# Substitutions in a minibinder against a sigma-70 region 4 domain protein

Target sequence: MTPREYFQQCLTLDHAVTEKQNQYELVKASILSASKISDVNVQSSPTRTHEDKLHRLFKLHDDVDKQVDELVDYKLKLSMEVNELSDDRYRMVLSERYFKGKTFEQIAQQHHYSVRWVRKLHEQALRAFEKLFPHKFMRTF

Starting binder, 92 residues: MDRLEEELQELVNNYEGLDNAQKTRFLSALQDFLDEIFERFLEASLEELKELTREALEAFKREHPSMAEDVRRLEPEILEIVEEVWREERAQ

In silico complex, binder last:
């Protein structure tokens, strides 16, 4: 695992949580619109179809809750580790990018840096993080 | 370059053939590649950028054989995104 992979996991998990939440909202909306239960009675009962949708909604809600908890735990751990970096600029760029989800252009504009400098600062921050926690990034040879 | 990164993140994260750890690994490699070509993106020809992209994807497939099929499936769209962004940056 590289330092970039360690931080990229935040963005990947954020996307996964968002997709689960979107699935939850779609299933929930389907149940709300199911006041018009299927006009075709090929099933044994409309109540059974509604119960199946409710069961899937509860399972999806639990899955979302679990993924949110994992993401929060991951972000909290990573935030504590980032705070051990001595350079304020390294802490800023990693926090803005991976905890607040900003692009390098947004970081540059808000902090009055060039985009080129922000990308360089980000690379330096990842290297500093690797040096601070070398046991996390040992390569298998 | 931000747009290229954003579109690649969206493409890979929405791909259902990979789990989250695989997506993280591939996106991290793509980000390393984007950092390598950042300075050259506006100066290189489209053909040169496509070749560099193909080489990076081939190197990744060799390192990660279990993901090779999925990377091959994504490659046409990755190349399209590179071309689209390259053309837009030159149009400005």
């Amino acid at each position: 695992m590289t330092p970039r992979e360690y931080f990229q996991q935040c963005l990947t998990l954020d996307h996964a949580v968002t997709e689960k939440q979107n699935q939850y909202e779609l299933v929930k909306a389907s149940i709300l619109s199911a006041s018009k239960i299927s006009d075709v009675n090929v099933q044994s009962s409309p109540t059974r179809t509604h119960e199946d949708k409710l069961h899937r909604l509860f399972k999806l809600h639990d899955d979302v809750d679990k993924q949110v908890d994992e993401l929060v735990d991951y972000k909290l751990k990573l935030s504590m580790e980032v705070n051990e970096l001595s350079d304020d600029r390294y802490r800023m760029v990693l926090s803005e990018r991976y905890f607040k989800g900003k692009t390098f252009e947004q970081i540059a504009q808000q902090h009055h840096y060039s985009v080129r400098w922000v990308r360089k600062l980000h690379e330096q921050a990842l290297r500093a993080f690797e040096k601070l926690f070398p046991h996390k990034f040992m390569r298998t040879f | 370059m931000d747009r290229l990164e954003e579109e690649l993140q969206e493409l890979v994260n929405n791909y259902e053939g990979l789990d989250n750890a695989q997506k993280t690994r591939f996106l991290s490699a793509l980000q390393d590649f984007l950092d390598e070509i950042f300075e050259r993106f506006l100066e290189a020809s489209l053909e040169e950028l496509k070749e560099l992209t193909r080489e990076a994807l081939e190197a990744f497939k060799r390192e990660h054989p279990s993901m090779a099929e999925d990377v091959r499936r994504l490659e046409p769209e990755i190349l399209e995104i590179v071309e689209e962004v390259w053309r837009e940056e030159r149009a400005q």

The target is an RNA polymerase sigma-70 region 4 domain-containing protein from Alloiococcus otitis ATCC 51267. Its site combines a polar helical face (E5, Q8, Q9, T12, H15) with several arginines (R4, R97, R116, R119) and the loop residue T103. The binder meets it with helices 1 and 2.

Every structure here is predicted, and every binding outcome is inferred from those structures, with nothing measured. Each variant is made from the parent sequence, meaning the best design so far.

## T24D

Binder T24, in helix 2, rests against target E5, Q8 and Q9 and hydrogen-bonds to target Q9 and T12. With aspartate, predicted binding is much weaker, and no reliable complex emerges. Losing the hydroxyl and placing a charge beside target E5 probably both hurt.

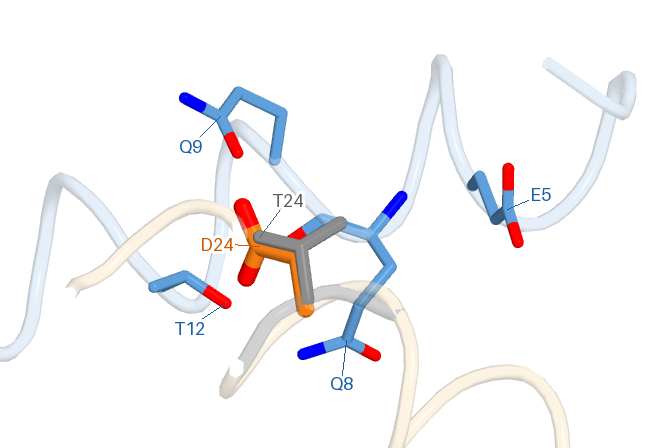
T24D overlaid on the parent pose, with the old side chain gray, the new one orange and target E5, Q8, Q9 and T12 blue. These views use one predicted model apiece and draw its polar contacts as dashes; the text follows the consensus of the predictions, so the two can differ.

## L27M+D35M

In binder helix 2, L27 contacts target Q8, while D35 forms salt bridges with target R4 and R119. The pair is strongly disfavored by the calculation, leaving the binder's placement uncertain. I suspect the lost charge, though neither substitution is tested alone.

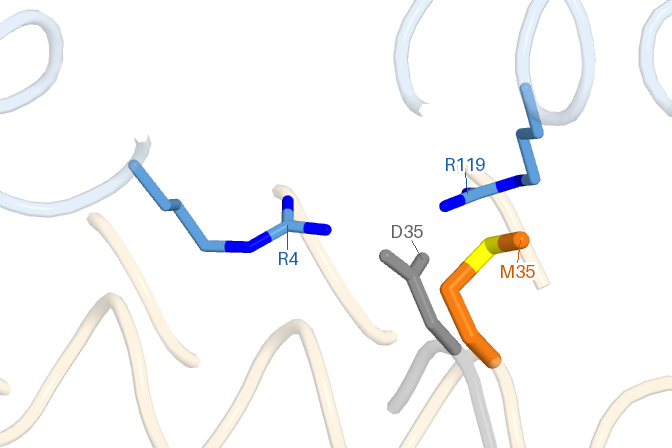
D35M beside target R4 and R119.

## S28L

Binder S28 sits against target R4 and E5, hydrogen-bonding to the latter's backbone. Leucine is predicted to impair binding severely. There is no dependable model to inspect, but a bulky side chain may not fit where the helices approach closely.

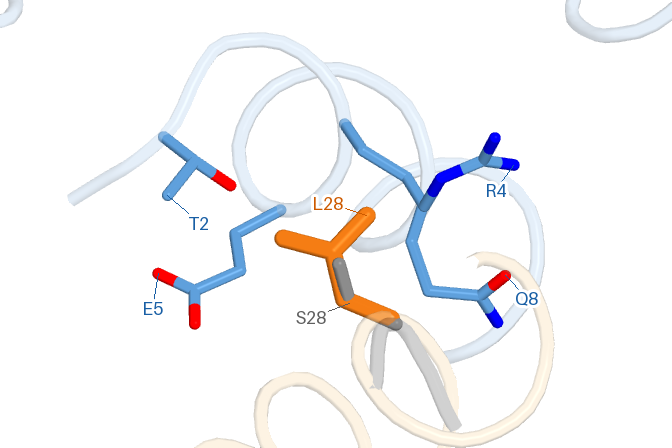
S28L on the parent pose, with target T2, R4, E5 and Q8.

## N13Q+S28N

Binder N13, in helix 1, leans on target H15, and binder S28 on target R4 and E5. Enlarging both is computed to be highly unfavorable, with no convincing docked arrangement. Even a polar residue may crowd position 28, although N13Q could contribute.

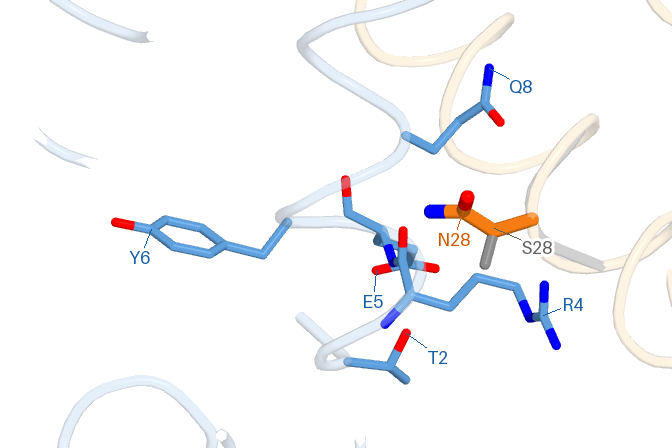
S28N on the parent pose, near target R4, E5 and Q8.

## E39R

Binder E39, in helix 2, makes a salt bridge with target R116. Reversing the charge greatly weakens predicted binding and leaves the complex ill-defined. Repulsion between the arginines is the likely cause.

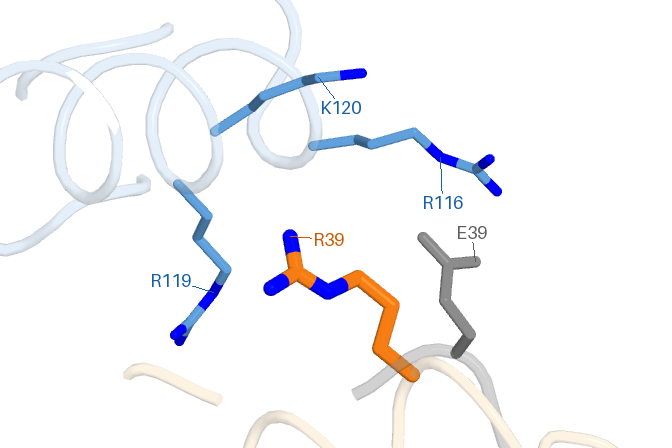
E39R on the parent pose, with target R116, R119 and K120.

## E6L+D32A

Binder E6 touches target T103, while binder D32 lies against target R4 and pairs with its charge. The calculation heavily disfavors removing both acids and cannot place the binder reliably. The missing salt bridge is a plausible cause, but the two effects are not separated.

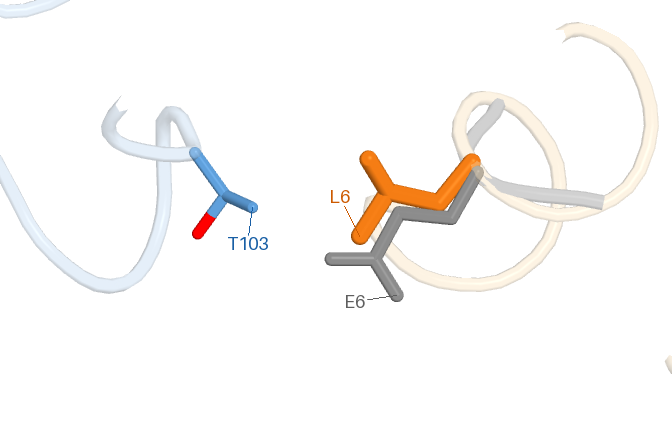
E6L on the parent pose, beside target T103.

## T24D+S28D

Binder T24 and S28, a helical turn apart, both contact target E5. Predicted binding is far weaker with two aspartates, and the geometry is unresolved. Both carboxylates would presumably repel that glutamate.

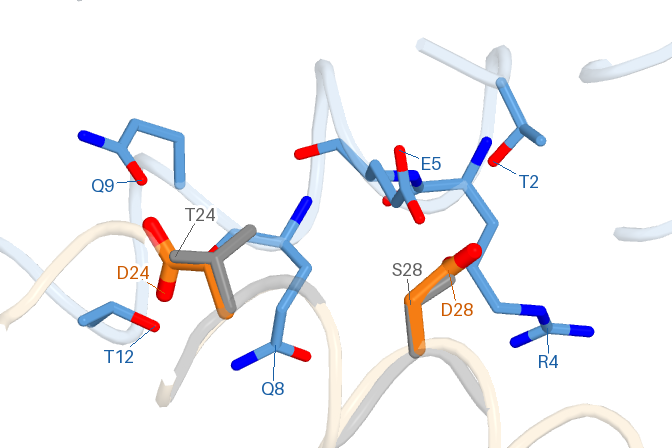
T24D+S28D on the parent pose, facing target R4, E5, Q8, Q9 and T12.

## T24S+D35E

Binder T24 hydrogen-bonds to target Q9 and T12, and binder D35 bridges target R4 and R119. Both substitutions keep the functional group. Together they are computed to be very unfavorable, giving no trustworthy complex. Shape apparently matters too, whether through threonine's methyl, aspartate's shorter reach or both.

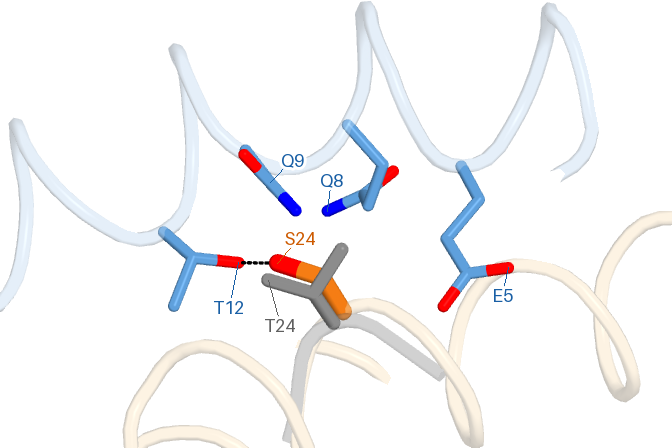
T24S with target E5, Q8, Q9 and T12.

## E6K+N13G

In binder helix 1, E6 contacts target T103 and N13 contacts target H15. This variant is predicted to improve binding and becomes the parent sequence.

Binder K6 has no persistent partner, G13 only grazes target H15 and E19, and binder Q9 loses its hydrogen bond to target Q8. These contacts do not explain the gain, and neither substitution can be credited alone.

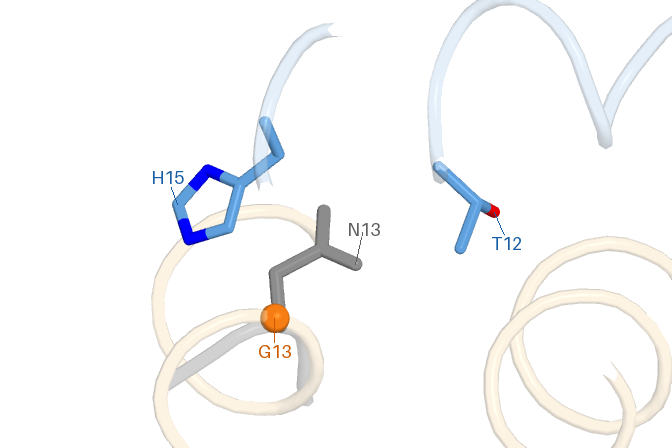
N13G near target T12 and H15.

## E5R

In the new parent sequence, binder E5 of helix 1 forms a salt bridge with target R119. Arginine makes predicted binding much weaker, with no well-defined complex. It probably meets repulsion from target R97 and R119.

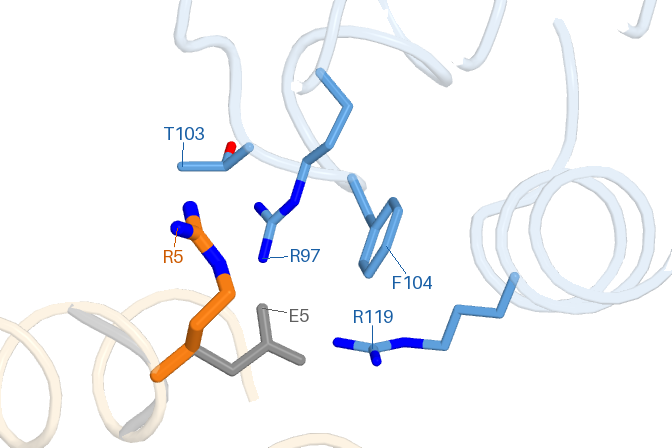
E5R on the parent pose, with target R97, T103, F104 and R119.

## E5S+L27F

Binder E5 pairs with target R119, and binder L27 lies against target Q8. This combination is strongly disfavored by the calculation. Binder F27 still contacts Q8, but S5 finds no lasting partner. The lost salt bridge may be responsible, though the larger ring could also cost something.

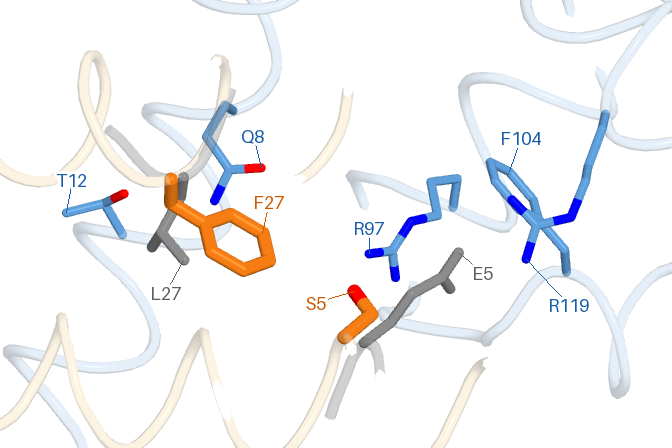
E5S+L27F with target Q8, T12, R97, F104 and R119.

## K23G

Binder K23, in helix 2, only brushes target T12. Glycine is predicted to impair binding greatly, and the binder's position becomes uncertain. So marginal a contact hardly explains this; glycine may instead loosen the helix next to binder T24.

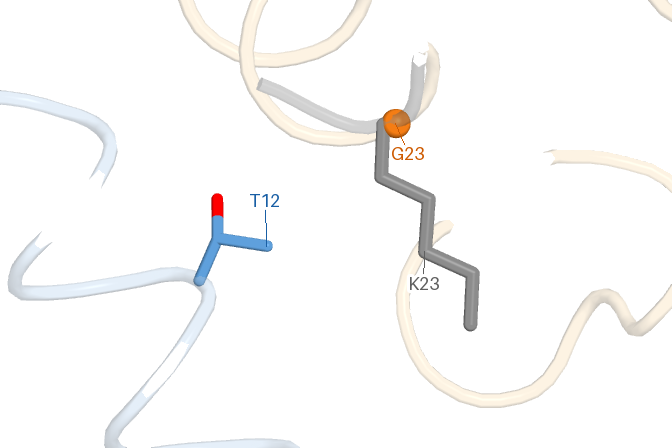
K23G on the parent pose, near target T12.

## Q31P

Binder Q31 rests on target R4 from within helix 2. Proline is computed to be highly unfavorable. It makes no stable contact, and other binder residues lose theirs: E5 with target R119, D35 with target R4, and F38 with target R116. Such widespread losses suggest a distorted helix.

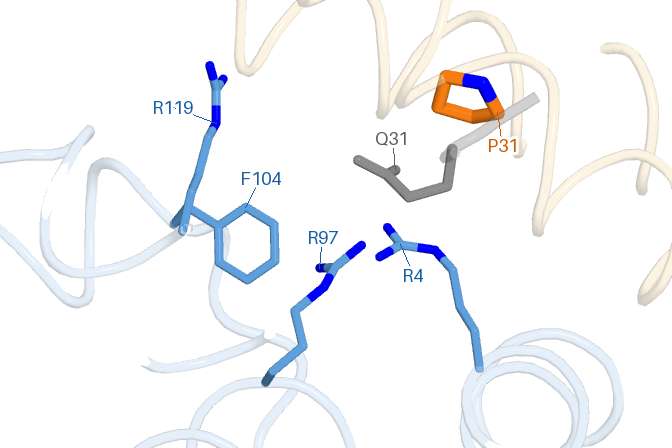
Q31P with target R4, R97, F104 and R119.

## N14L

Binder N14, in helix 1, hydrogen-bonds to target H15. Predicted binding is far weaker with leucine, and no credible arrangement is found. A nonpolar side chain probably suits this polar edge poorly.

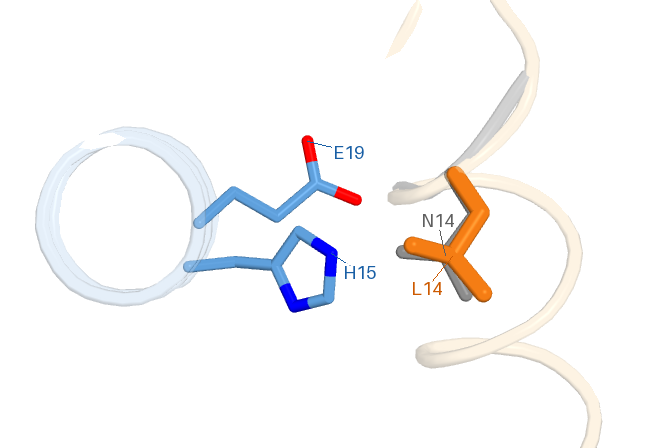
N14L on the parent pose, beside target H15 and E19.

## N14R

Arginine now replaces binder N14, the hydrogen-bond partner of target H15. Predicted binding is essentially unchanged, so the parent sequence keeps asparagine. Binder R14 merely skims target H15 and E19, but binder E10 gains a hydrogen bond to H15, which may compensate.

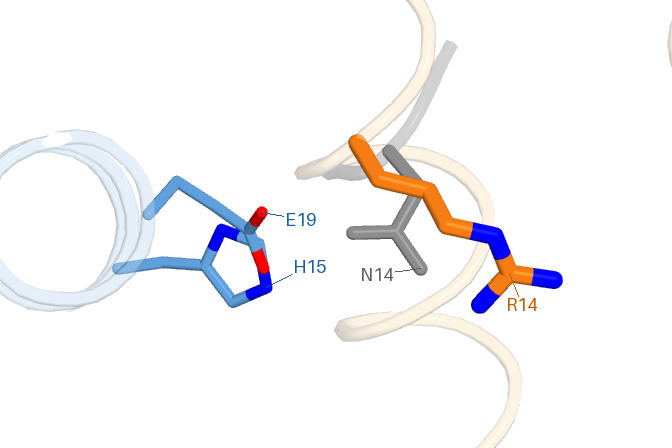
N14R beside target H15 and E19.

## E5D+N20D

Binder E5 pairs with target R119, while binder N20, early in helix 2, contacts target T12. The two aspartates together are predicted to impair binding severely. Without a reliable complex, this variant alone cannot say whether the shortened acid or the added charge is responsible.

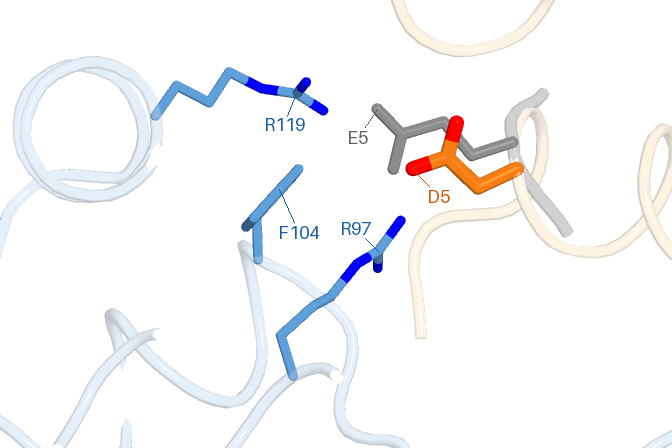
E5D from the double variant on the parent pose, with target R97, F104 and R119.

## E5D

Here binder E5, the partner of target R119, is shortened by one methylene while N20 stays. Predicted binding is stronger, and E5D joins the parent sequence.

Binder D5 forms its salt bridge with target R97 instead, and binder Q9 regains its hydrogen bond to target Q8. The shorter acid may let helix 1 seat better. The comparison also implicates N20D in the preceding loss, perhaps because a carboxylate is poorly accommodated against target T12.

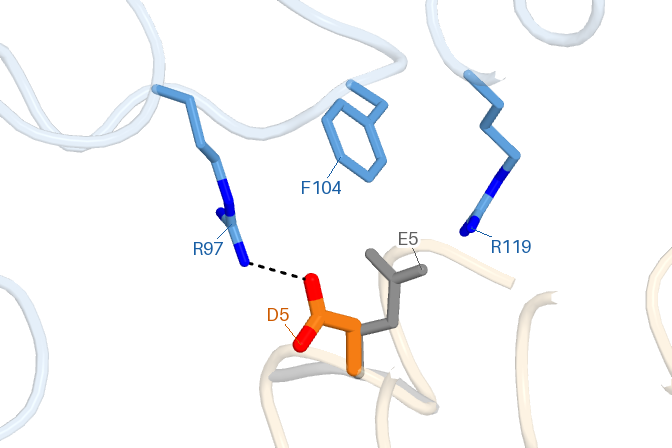
E5D with target R97, F104 and R119.

## T24D+S28K

Binder T24 still hydrogen-bonds to target Q9 and T12, and binder S28 lies against target R4 and E5. The calculation strongly disfavors this pair and yields no settled complex. Lysine could in principle pair with target E5, but it is bulky and near target R4. T24D, already damaging alone in the starting design, may suffice to explain the result.

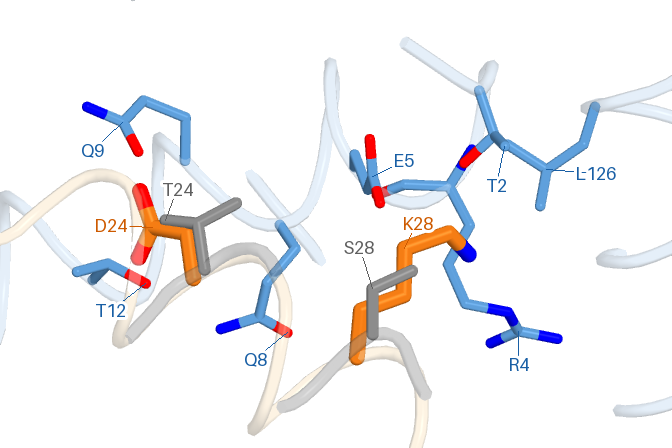
T24D+S28K on the parent pose, facing target R4, E5, Q8, Q9 and T12.

## The final design and what the target wants

The best design carries E5D+E6K+N13G. Its interface is confidently modelled, and its predicted binding is stronger than the starting binder's.

Final sequence: MDRLDKELQELVGNYEGLDNAQKTRFLSALQDFLDEIFERFLEASLEELKELTREALEAFKREHPSMAEDVRRLEPEILEIVEEVWREERAQ

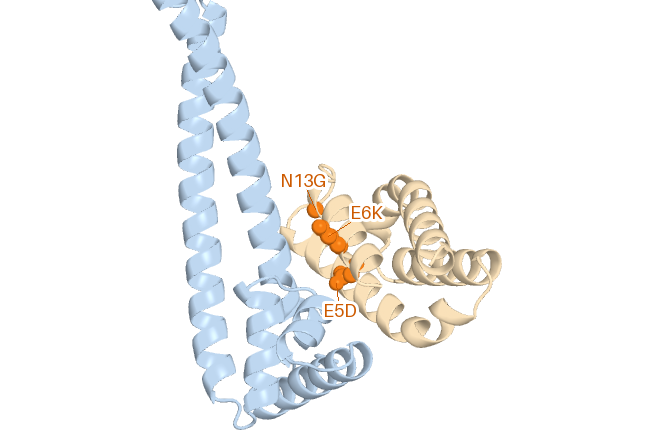
The final complex, with the target pale blue, the binder pale orange and side chains changed from the start as orange spheres.

The predictions favor acids facing the target's arginines: binder D5 with R97, D32 with R4, D35 with R4 and R119, and E39 with R116. Single substitutions support this at positions 5 and 39, with aspartate preferred to glutamate at 5; the evidence for 32 and 35 comes from paired substitutions. Binder F38, never varied, supplies aromatic packing against target V115, R116 and R119.

Against the polar helical face, the predictions favor small, neutral hydroxyl side chains, with threonine at binder position 24 and serine at 28. Binder L27 and Q31 add packing nearby. Position 20 appears best left as asparagine, and position 14 accepts asparagine or arginine, while the original contacts at 6 and 13 seem dispensable.

The calculations argue against arginine at binder positions 5 and 39, aspartate at 20 or 24, bulk at 28, leucine at 14, and helix-breaking residues at 23 and 31.